# Mutations in a minibinder against acyl carrier protein phosphodiesterase

Target, acyl carrier protein phosphodiesterase from Serratia proteamaculans: MNYLAHLHLASLAESSLLGNLLADFVRGNPAGEYNPAVVAGIMMHRRVDVLTDNLPQVRACRAYFSEEHRRVAPITLDVVWDHFLARHWQQLEPSLSLPGFTQQAQSQILPHLPLTPPRFQNLNGYIWPERWLERYAELPFIGNVLAGMASRRPRLAALAGSFADVERNYHQLETQFWQFYPQMMQQAKDKQL

Starting binder, 71 residues: MYTLEEKVDAYFRAKDAFFDAMDTGDPDNEELDKLYDEFLDVGFDEDDFISLFFRVYRFFPGDGSFLFFFF

In silico complex, binder last:
Amino acid sequence: MNYLAHLHLASLAESSLLGNLLADFVRGNPAGEYNPAVVAGIMMHRRVDVLTDNLPQVRACRAYFSEEHRRVAPITLDVVWDHFLARHWQQLEPSLSLPGFTQQAQSQILPHLPLTPPRFQNLNGYIWPERWLERYAELPFIGNVLAGMASRRPRLAALAGSFADVERNYHQLETQFWQFYPQMMQQAKDKQL
Amino acid sequence: MYTLEEKVDAYFRAKDAFFDAMDTGDPDNEELDKLYDEFLDVGFDEDDFISLFFRVYRFFPGDGSFLFFFF
Repeated sequence: MNYLAHLHLASLAESSLLGNLLADFVRGNPAGEYNPAVVAGIMMHRRVDVLTDNLPQVRACRAYFSEEHRRVAPITLDVVWDHFLARHWQQLEPSLSLPGFTQQAQSQILPHLPLTPPRFQNLNGYIWPERWLERYAELPFIGNVLAGMASRRPRLAALAGSFADVERNYHQLETQFWQFYPQMMQQAKDKQL
Repeated sequence: MYTLEEKVDAYFRAKDAFFDAMDTGDPDNEELDKLYDEFLDVGFDEDDFISLFFRVYRFFPGDGSFLFFFF
């Protein structure tokens, strides 16, 4: 799962949006570093990551990637799930637009930035003004994201090539998203994440 | 059988060790070997451990660009 899915599931669970977005920038036990609601949000993010990676439907998707891309496939899939969430947002959340949701998330997070790590503050300087979470609905933007990652790090070069696997298996990946994500939404609403 | 909490603990202890190694450039190989064994014990496999390394690797360094920071 990437930024959009973590924020979406957090909102359904009435968990901290700050904690769920911040989690990748916090190491170890967050208790005592942040208020209890933010700590609970960090821990929810961590559970969602492990639960998603262990889902049979998600693990089966690694087979859609060529052997040379398979070890980075979980990174590509994180982006792909946010793509399908953004693309199908109106069907999944008919009462709130994606721009409306991202604007609400931004308003809850930005006032608390001074208390967060510098790398997290830097992220928030890009994701909201450049509308990243809305642009996830555009498949070419996903390709650009993967290419950008690949260009920065030699060991991530396979991410650029993995976009071809996404394009070739687009319908199958979309089918798998529909097999698991509504169940994740219901678990979030039931406070089981 | 391991609980979700035990799986999360093993997973994020390994993730934190990768972060520390990347920050310092000096991996603690004994600690990583121990964490690898614990990671496998909770039901993950070797490919999961390698993928976890790449998930950490994407954060180093890479300030500022929306392309870099999506990962």

The site was rich in arginine, with scattered acidic and nonpolar residues. The binder's helix 1 lay along target R46, R47 and V50 and reached target D24 and R27. Helix 3 met target R71, P74 and the loop from R153 to L156, and a phenylalanine-rich tail followed it. All structures and outcomes here were computed predictions, untested by experiment.

Each mutant was compared with the parent sequence, meaning the best design so far. Residues belong to the binder unless assigned to the target.

## K15R and F59L

K15R with F59L amounted to a predicted upgrade to binding. In helix 1, K15 had formed a salt bridge with target D24; arginine instead hydrogen-bonded to the backbone of target V26, near the like charge of target R46. In helix 3, position 59 exchanged packing against target D24 for a backbone hydrogen bond to target R119. Neither mutation could be credited alone, and both were carried forward.

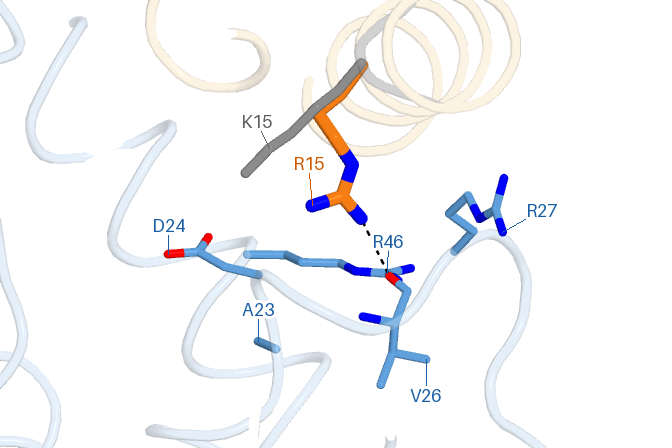
K15R near target D24, V26 and R46, with the old side chain gray, the new one orange and target residues blue. These views use one predicted model apiece and draw its polar contacts as dashes; the text counts only contacts that most of the models share.

## I50V and R55K

The I50V, R55K mutant showed slightly reduced binding in the prediction and was set aside. In helix 3, valine still rested against target R71. Lysine kept the salt bridges to target D53 and D78 but lost arginine's packing against target P74 and I75, suggesting that position 55 supplied shape as well as charge.

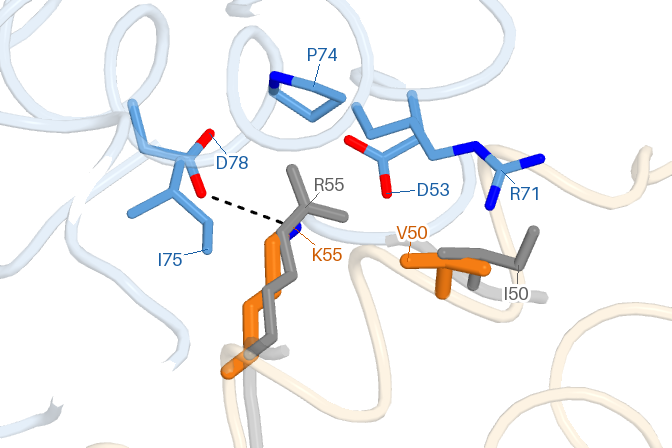
R55K and I50V among target D53, R71, P74, I75 and D78.

## L4P and S51F

With L4P and S51F, predicted affinity stayed about level, and the parent sequence stood. Proline gave up leucine's helix 1 contacts with target R47 and L51, while phenylalanine in helix 3 reached target R62 and R71 as well as P74. Loss and gain may have cancelled.

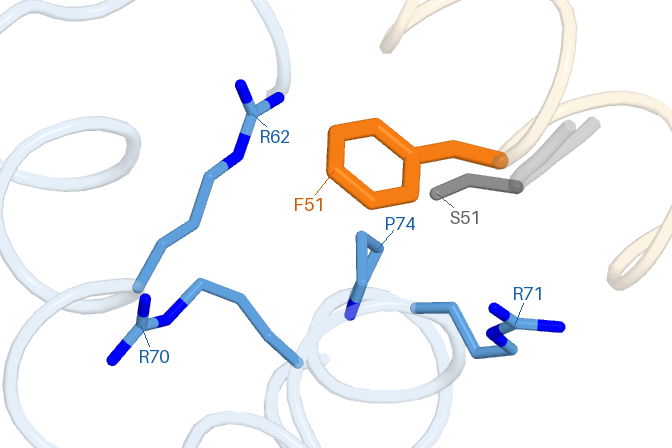
S51F beside target R62, R71 and P74.

## F19R

The computed verdict on F19R was an impaired binder, and it was not kept. Either side chain lay against target R27 from helix 1, but arginine brought like charges together. Repulsion may have mattered in this background, despite a new salt bridge between R15 and target D24.

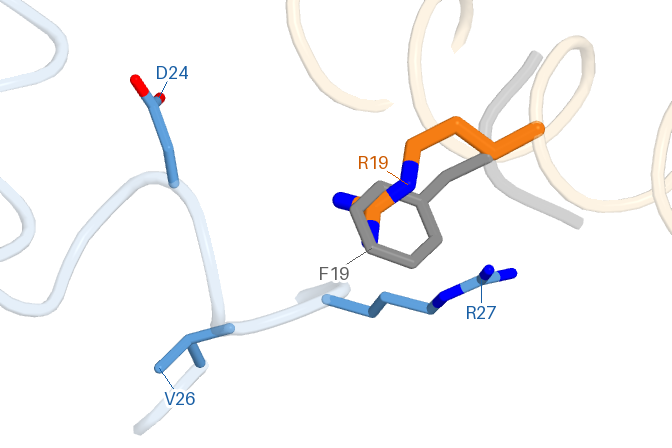
F19R near target D24, V26 and R27.

## P61G

P61G was modelled as probably indistinguishable from the parent sequence, which was retained. Proline in the tail had only grazed target R119 and R153. Glycine made a backbone hydrogen bond to the latter, without evident benefit.

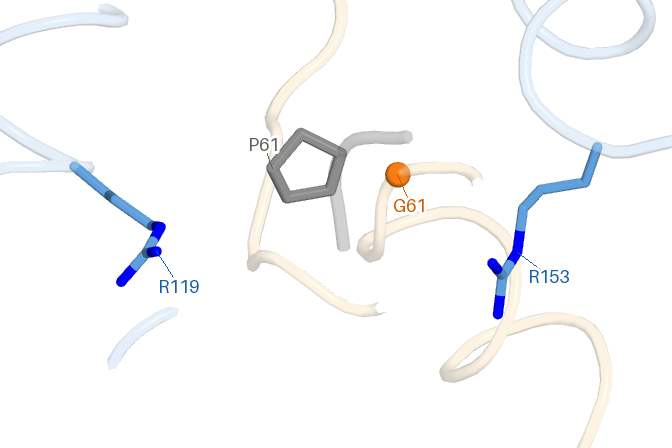
P61G beside target R119 and R153.

## F19R and F70L

Together, F19R and F70L were a predicted downgrade and were dropped. R19 again placed positive charge beside target R27, while tail position 70 had no lasting contact before or after. The result resembled that of F19R alone.

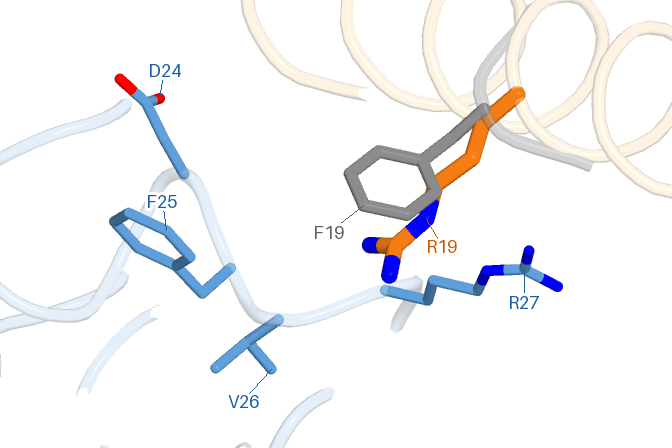
F19R alongside target D24, F25, V26 and R27.

## F12Y and L59F

The F12Y, L59F mutant showed reduced predicted binding and was discarded. In helix 1, tyrosine lay against target R46 as phenylalanine had. F59 traded the backbone bond to target R119 for packing against target N122, L123, Y126 and W132. The binder also shifted, separating V8 from target R46 and S51 from target P74, so the new packing may have come at the expense of the existing fit.

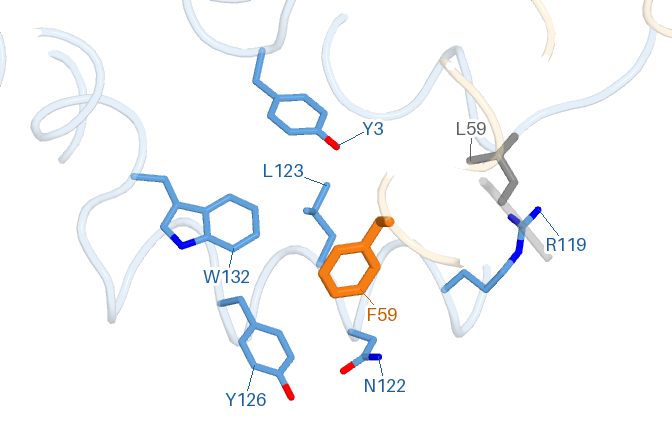
L59F near target R119, L123, Y126 and W132, with the old binder laid onto the new pose.

## R15K and F54Y

For R15K with F54Y, computed affinity fell, leaving the parent sequence in place. Lysine swapped the bond to target V26 for a salt bridge with target D24. In helix 3, F54 had touched target R71, R155 and L156, whereas tyrosine touched target V72 and R155. A hydroxyl may have suited this partly nonpolar patch poorly, although either mutation could have been responsible.

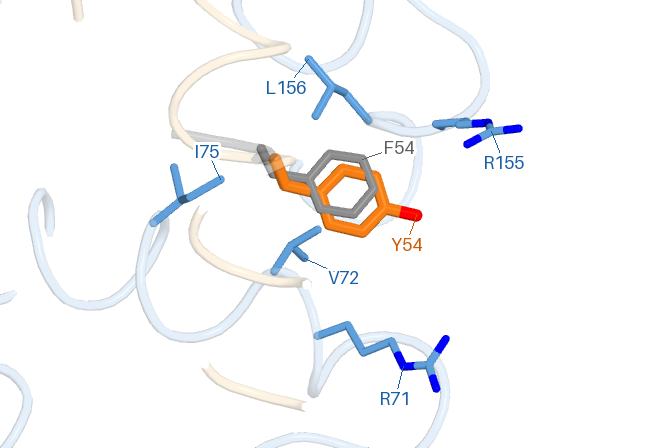
F54Y among target R71, V72, R155 and L156.

## F12Y and F19R

The prediction for F12Y with F19R was a slightly improved binder. Position 12 still lay against target R46 and position 19 against target R27, while R58 and P61 gained contacts with target R153. Each mutation had appeared in poorer mutants, and the local contacts did not explain the reversal; their effects apparently depended on context. Both entered the parent sequence.

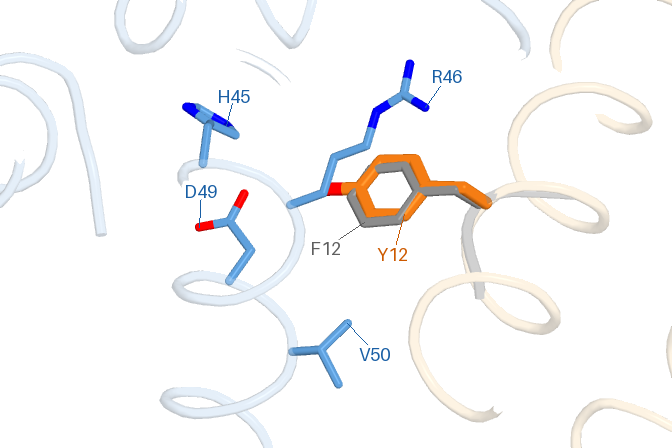
F12Y near target H45, R46, D49 and V50.

## Y12Q

Y12Q was modelled as probably a little tighter than the parent sequence and was carried forward. Glutamine preserved the packing against target R46 and added a hydrogen bond to it. An amide oxygen readily accepts such bonds from arginine, a plausible source of the gain.

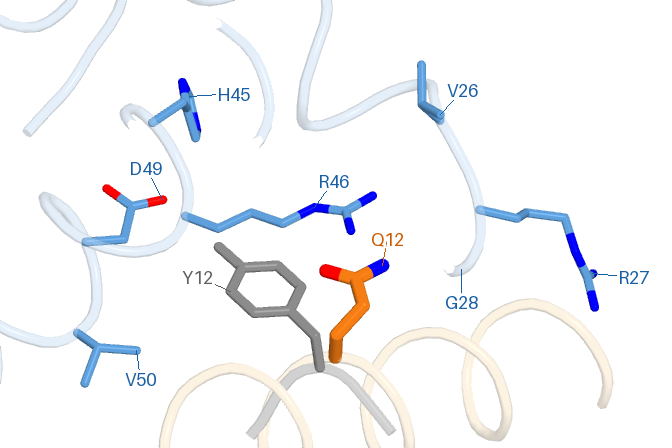
Y12Q near target R27, R46 and D49.

## R19L and F66Q

R19L with F66Q counted as a predicted downgrade and was not adopted. Leucine removed the like charge beside target R27, kept the packing and made a backbone hydrogen bond there, but lost arginine's bond to the backbone of target F25. Tail position 66 went from brushing target R153 to hydrogen-bonding with target Y126. The lost bond may have mattered, but neither mutation was isolated.

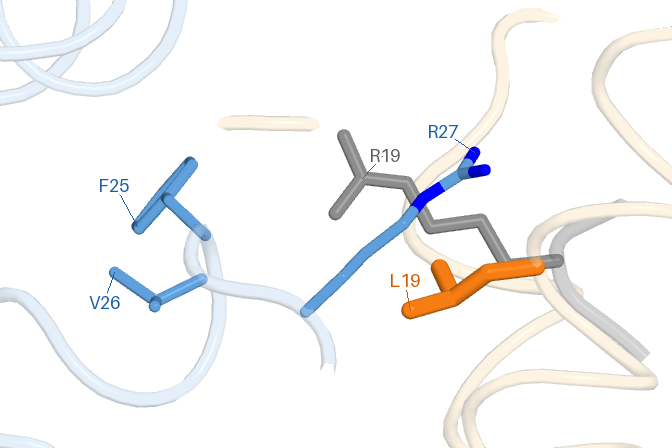
R19L beside target F25, V26 and R27.

## P61Q and F69V

The P61Q, F69V mutant showed essentially unchanged predicted binding and was not kept. Position 61 moved its packing from target R153 to target R119, and position 69 lost a faint contact with target R152. These tail positions seemed tolerant.

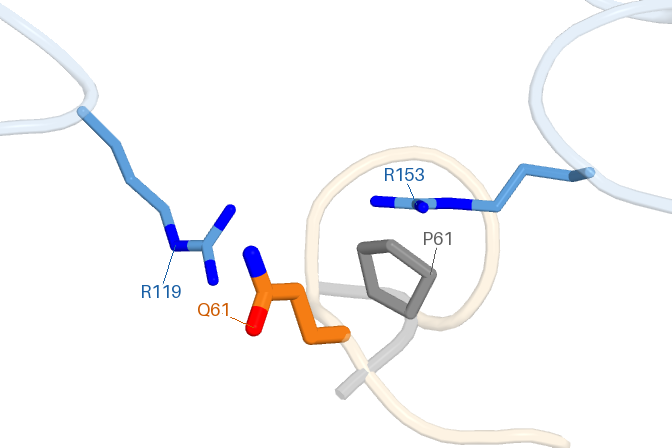
P61Q near target R119 and R153.

## S65Q

With S65Q, expected affinity stayed level, and the parent sequence remained. Neither side chain at this tail position held a steady contact with the target, so the longer one presumably had little to offer.

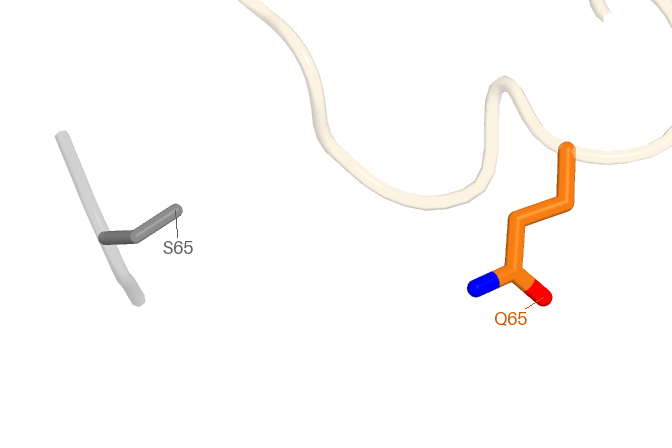
S65Q with the old binder laid onto the new pose and no target residue close enough to draw.

## V8M and D20V

The computed verdict on V8M with D20V was a severely impaired binder, and both helix 1 mutations were rejected. Methionine retained valine's contacts with target R46, R47 and V50. V20, however, could not replace aspartate's salt bridge to target R27 and scarcely reached it. Losing that charge pair was a likely cause, though methionine's bulk could not be excluded.

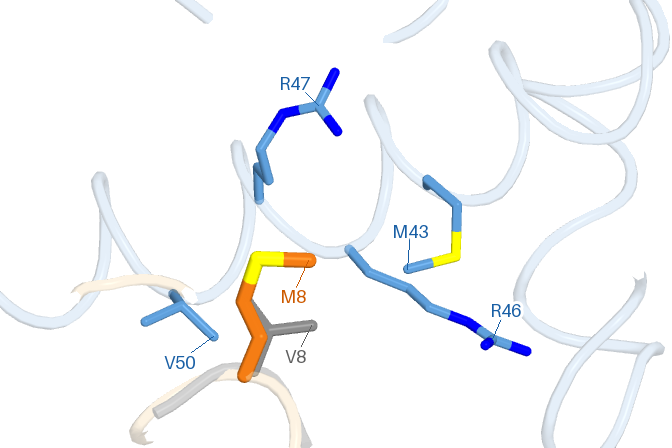
V8M among target M43, R46, R47 and V50.

## K7W

K7W was modelled as probably looser than the parent sequence and was dropped. Lysine in helix 1 had only skimmed target V50 and N54. Tryptophan settled against target V50, but L4 lost its contact there and R19 lost its bond to target F25. The large ring may have disturbed the seating of the helix.

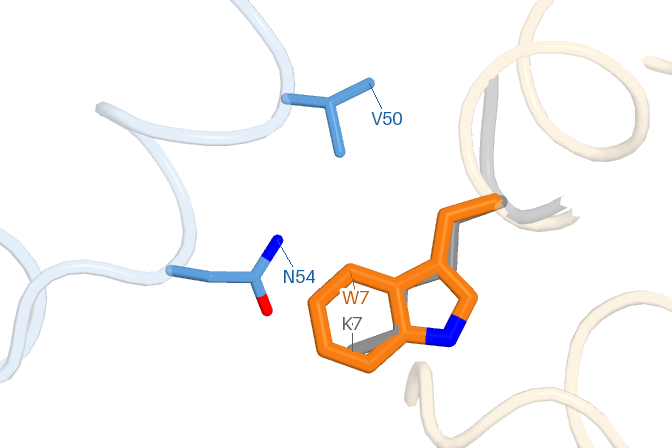
K7W beside target V50 and N54.

## F66K

F66K was a neutral mutation for predicted binding and was not retained. Phenylalanine had made only glancing contact with target R153, and lysine found no stable partner, suggesting that this tail ring contributed little.

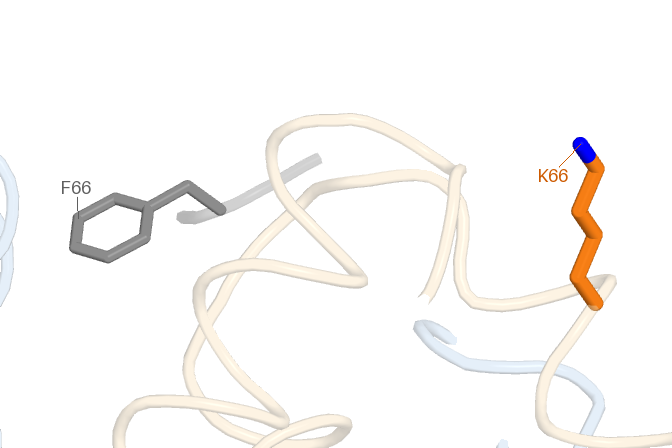
F66K with the old binder superimposed on the new pose and no target residue within drawing range.

## F70L and F71V

The F70L, F71V mutant showed about the same computed binding, so the parent sequence stood. Position 70 exchanged a marginal contact with target W132 for one with target R71. V71 lost the terminal ring's packing against target W132, V145 and R152, which therefore appeared dispensable.

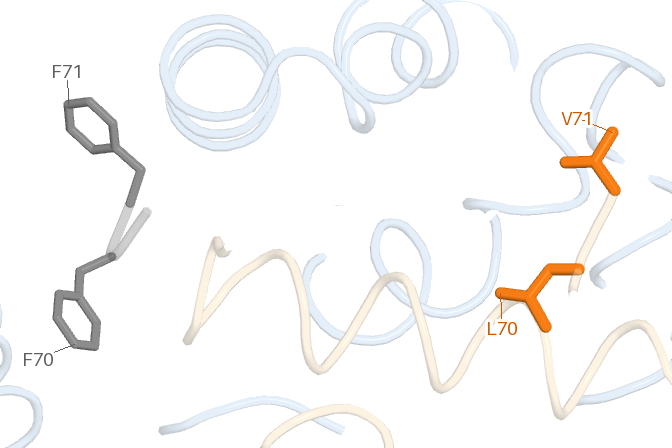
F71V and F70L with the old binder laid onto the new pose and no target residue near enough to show.

## R15H and F70L

For R15H with F70L, predicted affinity fell, and the mutant was discarded. In this parent sequence, R15 engaged target D24 through a salt bridge, packing and a hydrogen bond to its backbone. Histidine, shorter and mostly uncharged, hardly reached it. Position 70 lost only a faint contact with target W132, and F70L had been tolerated alongside F71V, making R15H the likelier cause.

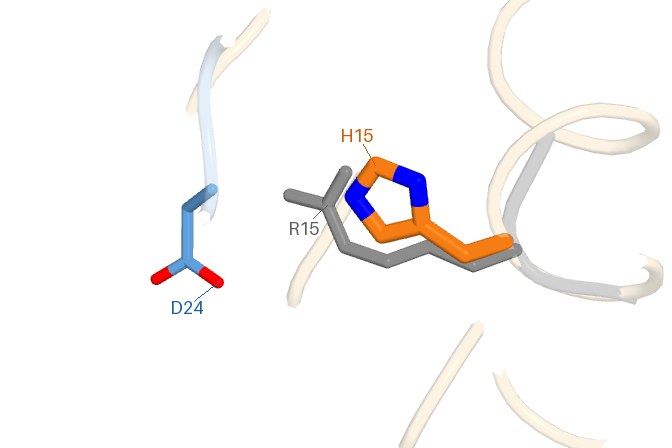
R15H beside target D24.

## S51A

The prediction for S51A was an equivalent binder, and the parent sequence was kept. Alanine in helix 3 still rested against target P74 but lacked serine's hydrogen bond to the backbone of target R71. That bond seemed to add little.

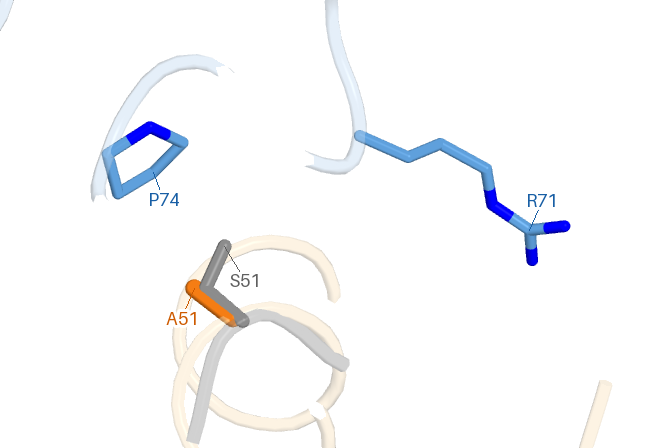
S51A near target R71 and P74.

## The design with F12Q, K15R, F19R and F59L

The best design overall came from the Y12Q mutant: MYTLEEKVDAYQRARDAFRDAMDTGDPDNEELDKLYDEFLDVGFDEDDFISLFFRVYRLFPGDGSFLFFFF

It carried F12Q, K15R, F19R and F59L relative to the start and was predicted to bind far better, with a confidently modelled interface.

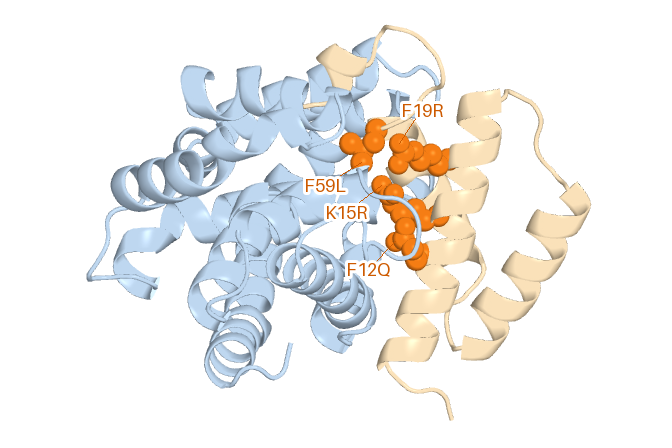
The final complex, with the target pale blue, the binder pale orange and side chains that differ from the start as orange spheres.

## What the target wanted from a binder

Along helix 1, the predictions favored nonpolar packing from L4, V8 and Y11 around target V50, a hydrogen-bonding glutamine at 12 against target R46, arginine at 15 for target D24, and an acid at 20 for target R27. Arginine at 19 was conditional: unfavorable when introduced beside F12, but slightly favorable together with F12Y.

In and just before helix 3, the favored design paired D45 with target R59 and D48 with target R59 and R62. It laid aromatic F54 and Y57 against target R155 and L156, and used R55 both to bridge target D53 and D78 and to pack against target P74 and I75. Leucine was the preferred residue at 59, though never tested alone. Position 51 and much of the tail tolerated change.

The predictions argued against tryptophan at 7 and, most strongly, against methionine at 8 combined with loss of the acid at 20. With less certainty, because the mutations came in pairs, they also disfavored shorter side chains at 15 and 55, leucine at 19 and tyrosine at 54.